The target is a putative ferric uptake regulator from Leptospirillum, a member of the Fur family of metal-sensing transcription factors. Its site consists mainly of an exposed strand edge and a neighbouring helix, with surrounding loops.

Target sequence: MGVDGREKRFSYEDMTALLAEKGCRLTEQRDIILKAILSFPLTFSPMDLEKLLMVSDPALGRATIFRAIDLFLEMGILEKIHRESGDDVYLVGSVGHHHHLICRVCGEIRDIDSCPFEEGIHEIMRQAGYSEGYHRIEIEGICGVCKKVSEENPEEHSGRSRAHGGKVRQFH

Starting binder, 74 residues: MIDENGKYKLKWKEEYDPETGRYALILELQVGNFFVRVEIPQSGDFRDNDALIREIDKLAEQILEFLDELEKEN

The predicted pose of the binder on its target:
Amino acid sequence: MGVDGREKRFSYEDMTALLAEKGCRLTEQRDIILKAILSFPLTFSPMDLEKLLMVSDPALGRATIFRAIDLFLEMGILEKIHRESGDDVYLVGSVGHHHHLICRVCGEIRDIDSCPFEEGIHEIMRQAGYSEGYHRIEIEGICGVCKKVSEENPEEHSGRSRAHGGKVRQFH
Amino acid sequence: MIDENGKYKLKWKEEYDPETGRYALILELQVGNFFVRVEIPQSGDFRDNDALIREIDKLAEQILEFLDELEKEN
């Protein structure tokens, strides 16, 4: 589960191909924004992207950045992850279904490699008269690291990795 | 919102999804420390369909099994 998302996600070439497929021009501004998005290890907020671009390309306005995010979301270049526990975040899309496991304490997000509920979801779609098979699953819980930290040190704050107990950091 | 077995809360509804321009079935399941949201794009003919309701219950059971597996690994 851990690094699988990096290998499956759209490359720069995939993203530009998606733009071309939809008839959208790769402007200089869109190109800069796409490359900035790719610099994030997994997820970003619009504010994080804006902060990054203010340093590297200060001529880009906030409105231009947000319009690009909306466009890329519409095209499937980006995905939005809905969270019950906080603000939505975004990540680079990939081929196939994307299902996410989210720690509500530290915000770590992991992809679930395959749809564990594919058969059940497909049957619901069939009963409703649909035959197409995309869907979204977001699961919020508490990851193993955060659970152990809470049990051992209730004053621990998220945002930094701990050296103690590093052998089990994954949800699984 | 129904606690059918005293172990979880299952709620489902139809919502308009502006990203896809379609209505979607939203299933929300709360059990222990887990909250699960499943979004399925559909036309919205879910009311009074016993077969569909049974499939929703089956999906909830699959989700519960998956969550139990996650809990054991943590």

All structures and outcomes here come from computational prediction rather than measurement, and real binding may differ.

At the outset, the binder's fourth strand pairs with the target strand around Arg136 to Glu140, and its helix lies against the target's Phe117, Ile121 and Ile124. Every swap is made in the binder, and each trial is compared with the incumbent, the best design so far.

## Trial 1: strand and helix

With Phe34→Leu, Val36→Thr and Leu70→Phe, the predicted effect is strongly negative. The original residues cover the target's Ile139, Gly141 and Leu101, but the variant finds no reliable placement. Shrinking one neighbour of Ile139 and making another polar may weaken a hydrophobic anchor.

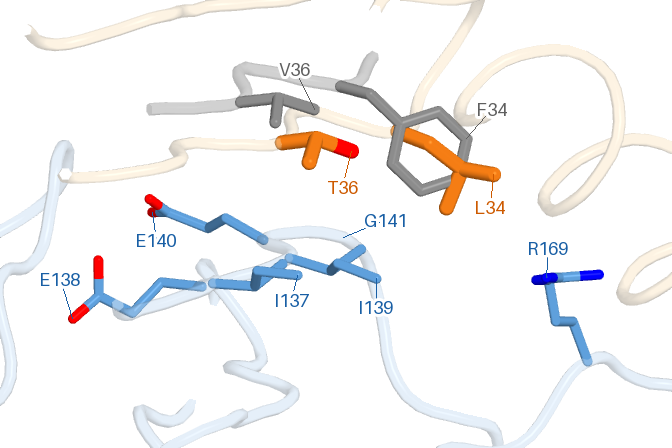
Phe34→Leu and Val36→Thr near the target's Ile139 and Gly141, with old side chains gray, new ones orange and target residues blue. Here and below, any dashes link polar atoms that lie close in one sampled model; the text goes by what most predictions agree on, which may be fewer bonds.

## Trial 2: shifting charges

Glu19→Ile, Arg22→Gln, Phe35→Lys and Leu70→Arg make predicted binding weaker. Lys35 gains a salt bridge to the target's Glu84, but the binder gives up one to Lys80, and Arg70 only grazes the target's Leu101. The new ion pair apparently cannot repay the losses. The starting design remains the incumbent.

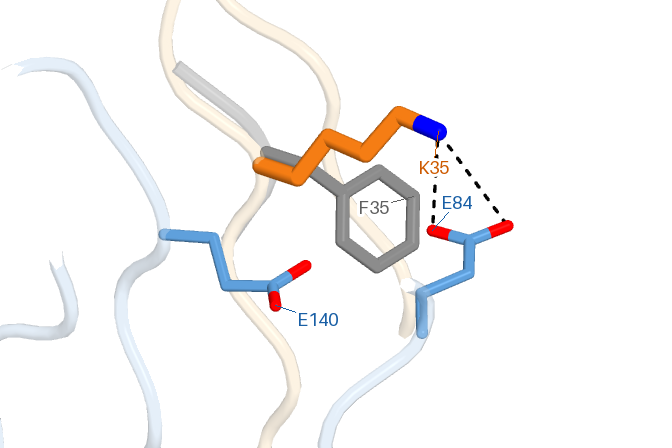
Phe35→Lys beside the target's Glu84 and Glu140.

## Trial 3: positions 41, 66 and 73

After Pro41→Thr, Phe66→Tyr and Glu73→Ala, the modelled interface improves. Proline has no amide hydrogen to donate, whereas Thr41 forms a backbone hydrogen bond with the target's Tyr134, extending the strand pairing. This is a plausible cause, although the binder also shifts. Tyr66 keeps the target's Pro116, Phe117 and Ile139 but leaves Ile112, and position 73 makes no lasting contact. All three swaps are carried forward.

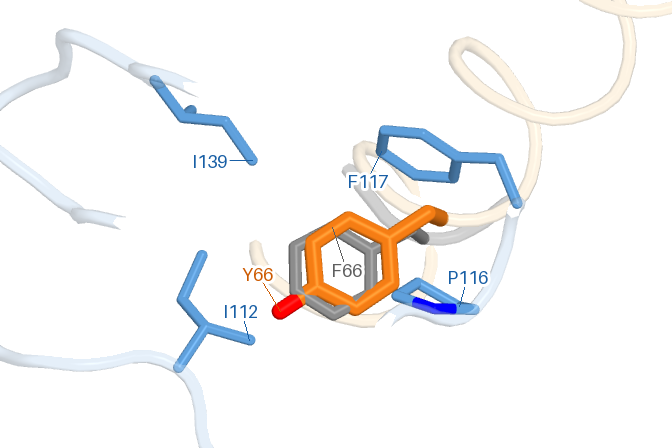
Phe66→Tyr among the target's Ile112, Pro116, Phe117 and Ile139.

## Trial 4: positions 30, 45, 55 and 74

The predicted effect of Gln30→Arg, Asp45→Arg, Glu55→Leu and Asn74→Gln is positive. Glu55 sat close to the target's Glu123, like charge against like. Leucine removes that presumed repulsion and rests against Glu123, Ile124 and Gln127 of the target helix. Arg30 adds a salt bridge to the target's Glu84, while positions 45 and 74 make little or no contact. Elsewhere, the binder's Arg37 and Asn49 gain hydrogen bonds to the target's His82 and Gln127. All four swaps enter the incumbent.

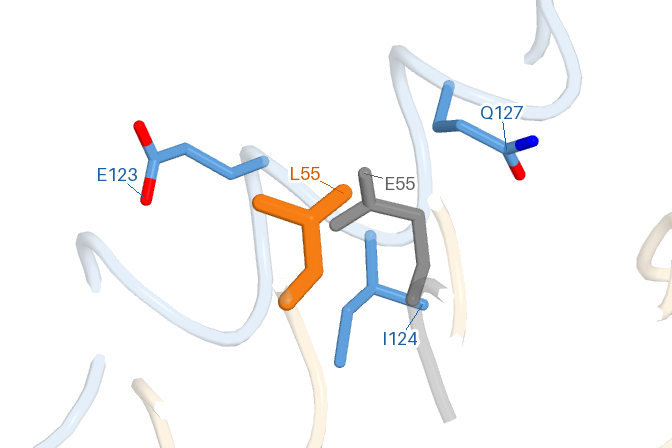
Glu55→Leu beside the target's Glu123, Ile124 and Gln127.

## Trial 5: positions 8, 30, 36 and 66

Under Tyr8→Glu, Arg30→Ile, Val36→Ile and Tyr66→Glu, the modelled interface deteriorates sharply. Ile36 still meets the target's Ile139, but Glu66 no longer does, the salt bridge from position 30 disappears, and the binder moves. A carboxylate is probably a poor substitute for a ring beside the target's nonpolar Pro116 and Phe117.

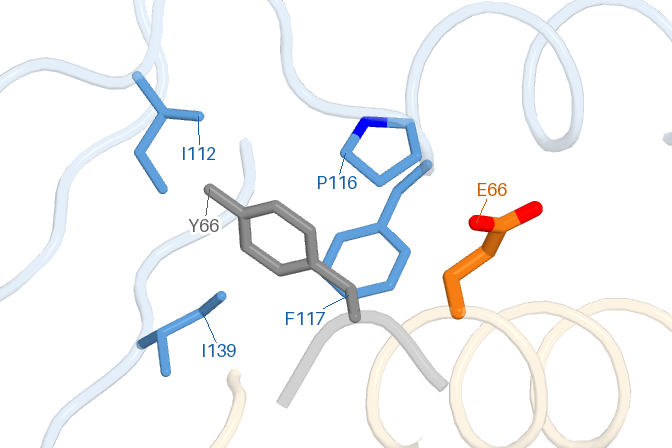
Tyr66→Glu near the target's Pro116, Phe117 and Ile139.

## Trial 6: positions 8, 44 and 66

Tyr8→Phe, Gly44→Asp and Tyr66→Gln leave predicted binding much weaker. Position 8 makes no steady contact, and position 44 loses only a glancing one. Gln66, though neutral, also loses the target's Ile139, and the binder's Val38 and Ile40 slip off the target's Ile121. This suggests that the missing ring matters even without added charge at 66.

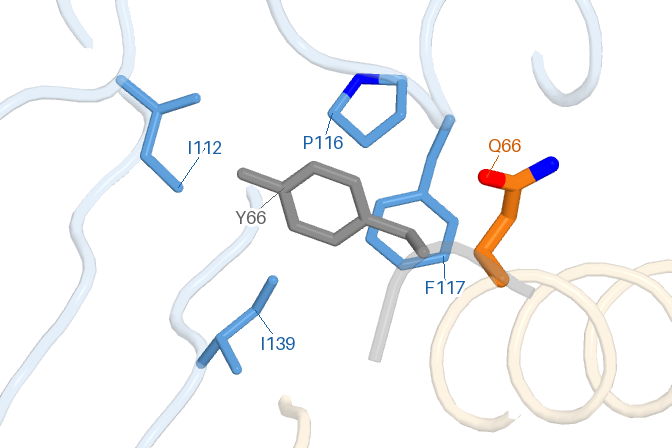
Tyr66→Gln near the target's Pro116, Phe117 and Ile139.

## Trial 7: positions 42, 59 and 67

For Gln42→Lys, Leu59→Gln and Leu67→Tyr, the predicted effect is heavily negative. Leu59 nestled among the target's Phe117, Gly120, Ile121 and Ile124, whereas glutamine merely brushes Gly120 and Ile124. Lys42 keeps the target's Tyr130, and Tyr67 reaches its Phe117 and Ile139 as the binder shifts. A polar amide in the hydrophobic centre is the likeliest cost.

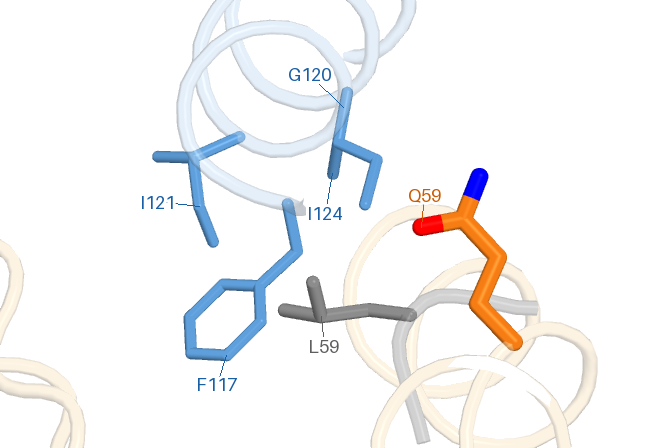
Leu59→Gln facing the target's Phe117, Gly120, Ile121 and Ile124.

## Trial 8: amino terminus and helix

When Asp3→Gln, Lys7→Met, Ile63→Leu and Leu64→Tyr are combined, the modelled interface deteriorates. Of these positions only 63 touches the target, meeting Phe117 before and after. The binder's Leu52 and Leu59 each lose a contact with the target helix, but the contacts offer no clear cause.

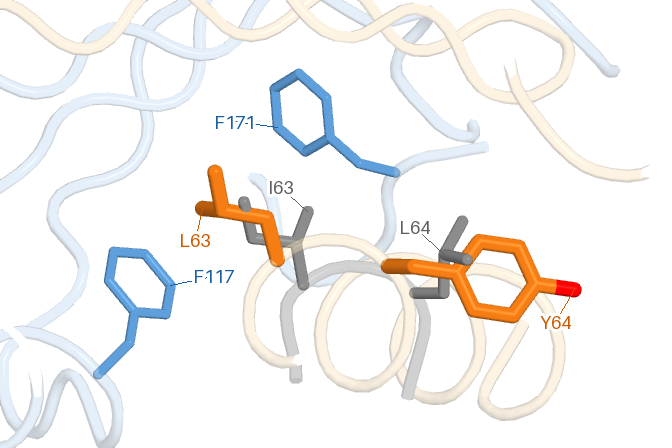
Ile63→Leu and Leu64→Tyr with the target's Phe117 and Phe171.

## Trial 9: positions 25, 35, 45 and 66

Predicted binding is weaker with Leu25→Ala, Phe35→Met, Arg45→Tyr and Tyr66→Phe. Phe66 keeps the tyrosine's partners, and Tyr45 stays peripheral. Met35 retains its backbone bond to the target's Glu140 but no longer lies against that residue, while Ala25 gives up a faint touch on the target's Ile124. Small packing losses may add up.

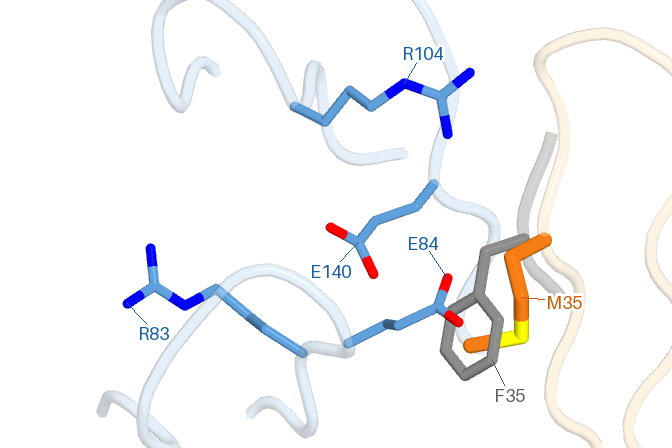
Phe35→Met near the target's Glu84 and Glu140.

## Trial 10: positions 8, 35 and 51

Tyr8→Leu, Phe35→Tyr and Ala51→Thr have a negative predicted effect. Tyr35 forms a hydrogen bond to the target's His82 just as the binder's Arg37 loses its own, so the two may compete. Thr51 fits more closely against the target's Gln127, and the new contacts leave the outcome largely unexplained.

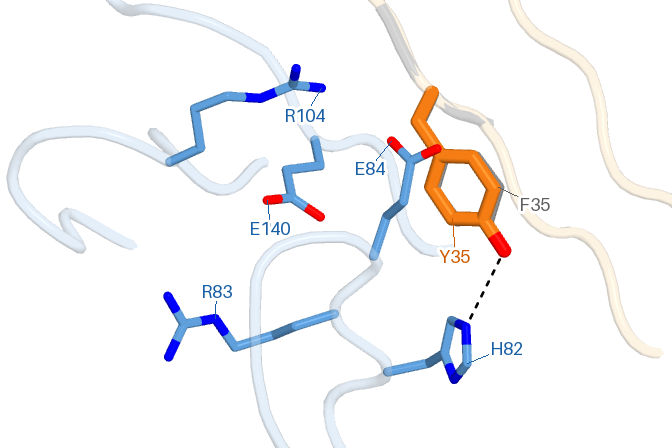
Phe35→Tyr beside the target's His82, Glu84 and Glu140.

## Trial 11: positions 40, 65 and 66

With Ile40→Val, Glu65→Ile and Tyr66→Lys, predicted binding becomes far weaker. The shorter Val40 trades the target's Ile124 for His135. Lys66 hydrogen bonds to the target's Ser114 but abandons Phe117 and Ile139, and the binder shifts. Like glutamate and glutamine, lysine seems unable to replace the ring, though none is tested alone.

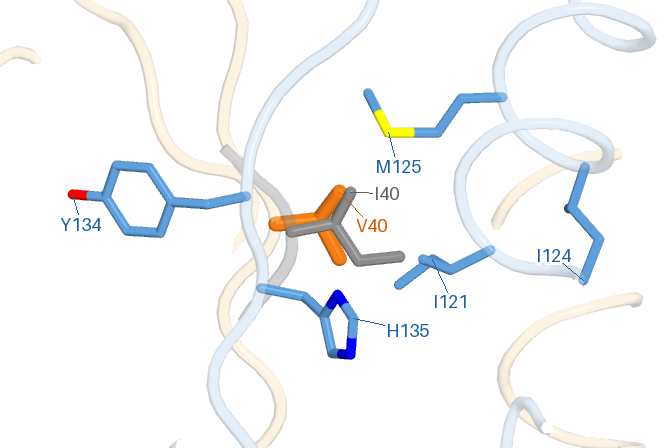
Ile40→Val among the target's Ile121, Ile124, Met125 and His135.

## Trial 12: charged side chains

Arg30→Ile, Lys58→Ile and Glu71→Asp leave the modelled interface about as good as before. Salt bridges to the target's Glu84 and Glu123 vanish, while Asp71 forms hydrogen bonds to its terminal His172. Either those bridges contribute little or the new contact compensates. The incumbent stays.

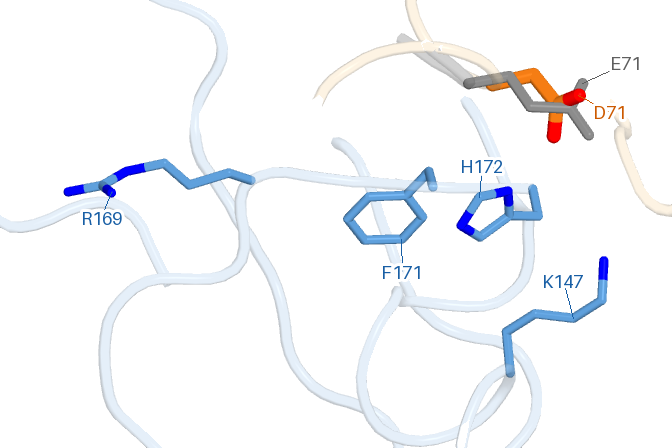
Glu71→Asp near the target's Phe171 and His172.

## Trial 13: positions 3, 33, 36 and 68

The combination of Asp3→Tyr, Asn33→Gln, Val36→Lys and Asp68→Glu has a severely negative predicted effect. No dependable arrangement of the complex emerges. Asn33 had met the target's Arg104 and Ile142, and Val36 its Ile139. As in trial 1, position 36 turns polar, which suggests that it needs a hydrophobic side chain.

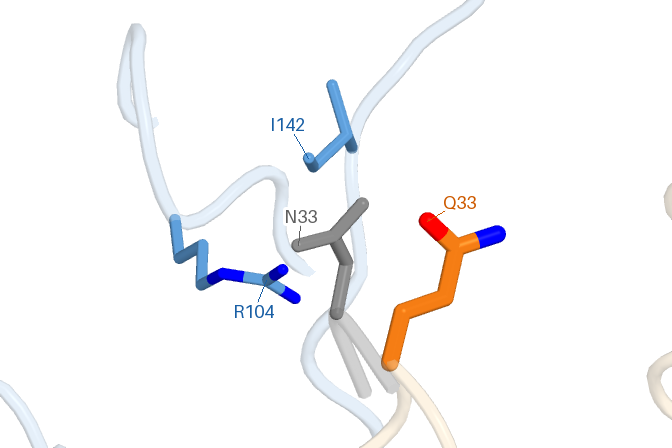
Asn33→Gln near the target's Arg104 and Ile142.

## Trial 14: positions 39, 40 and 65

Following Glu39→Ile, Ile40→Leu and Glu65→Ala, the modelled interface deteriorates. Ile39 keeps the backbone bond to the target's Arg136, and Leu40 keeps its hydrophobic partners. The binder's Arg37, however, loses its salt bridge to the target's Glu138, a loss that a new bridge from the binder's Arg22 to Glu132 may not offset.

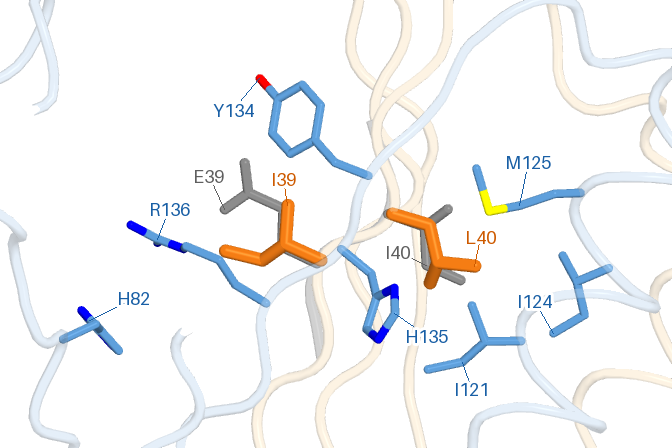
Ile40→Leu and Glu39→Ile with the target's Ile121, Ile124, Met125 and Arg136.

## Trial 15: positions 35, 37, 42 and 71

Phe35→Trp, Arg37→Tyr, Gln42→Thr and Glu71→Asp give weaker predicted binding. Trp35 spreads onto the target's His82 and Arg83, Thr42 reaches its Ala128, and Asp71 pairs with its Lys147. Tyr37, however, loses arginine's salt bridge to the target's Glu138 and hydrogen bond to His82. Broader contact apparently does not replace matched charge.

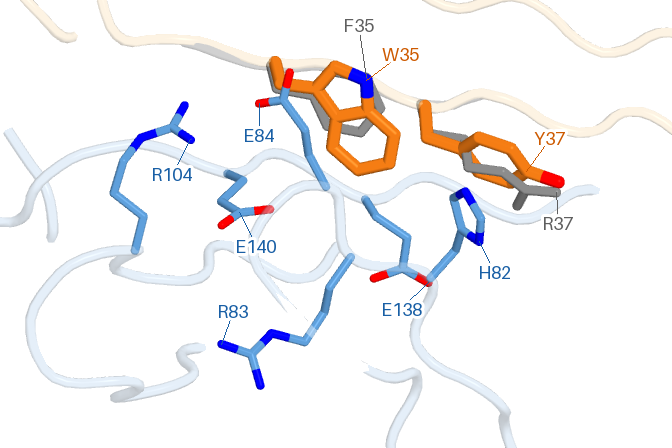
Phe35→Trp and Arg37→Tyr near the target's His82, Arg83, Glu84 and Glu138.

## The design and its target

The best design is that of trial 4, carrying Gln30→Arg, Pro41→Thr, Asp45→Arg, Glu55→Leu, Phe66→Tyr, Glu73→Ala and Asn74→Gln. Its interface is confidently modelled, and its predicted binding is far stronger than at the start.

Final sequence: MIDENGKYKLKWKEEYDPETGRYALILELRVGNFFVRVEITQSGRFRDNDALIRLIDKLAEQILEYLDELEKAQ

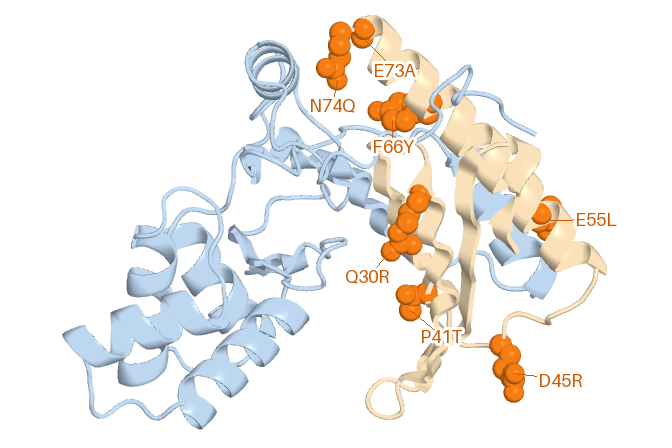
The final complex, with the target pale blue, the binder pale orange and side chains that differ from the start as orange spheres.

Although no swap is tested alone, the predictions favor a binder strand paired through positions 35, 37, 39 and 41 with the target's Glu140, Glu138, Arg136 and Tyr134, without proline at 41. They favor phenylalanine at 35, and arginine at 37 opposite the target's Glu138.

They also favor hydrophobic cover for the target's Phe117, Ile121, Ile124 and Ile139, supplied by the binder's Phe34, Val36, Val38, Ile40, Leu59, Ile63 and an aromatic ring at 66. Leucine at 55 appears to suit the target's Glu123 better than an acid does. The main things to avoid are charged or strongly polar side chains at 36, 59 and 66, and giving up central packing for salt bridges at the rim.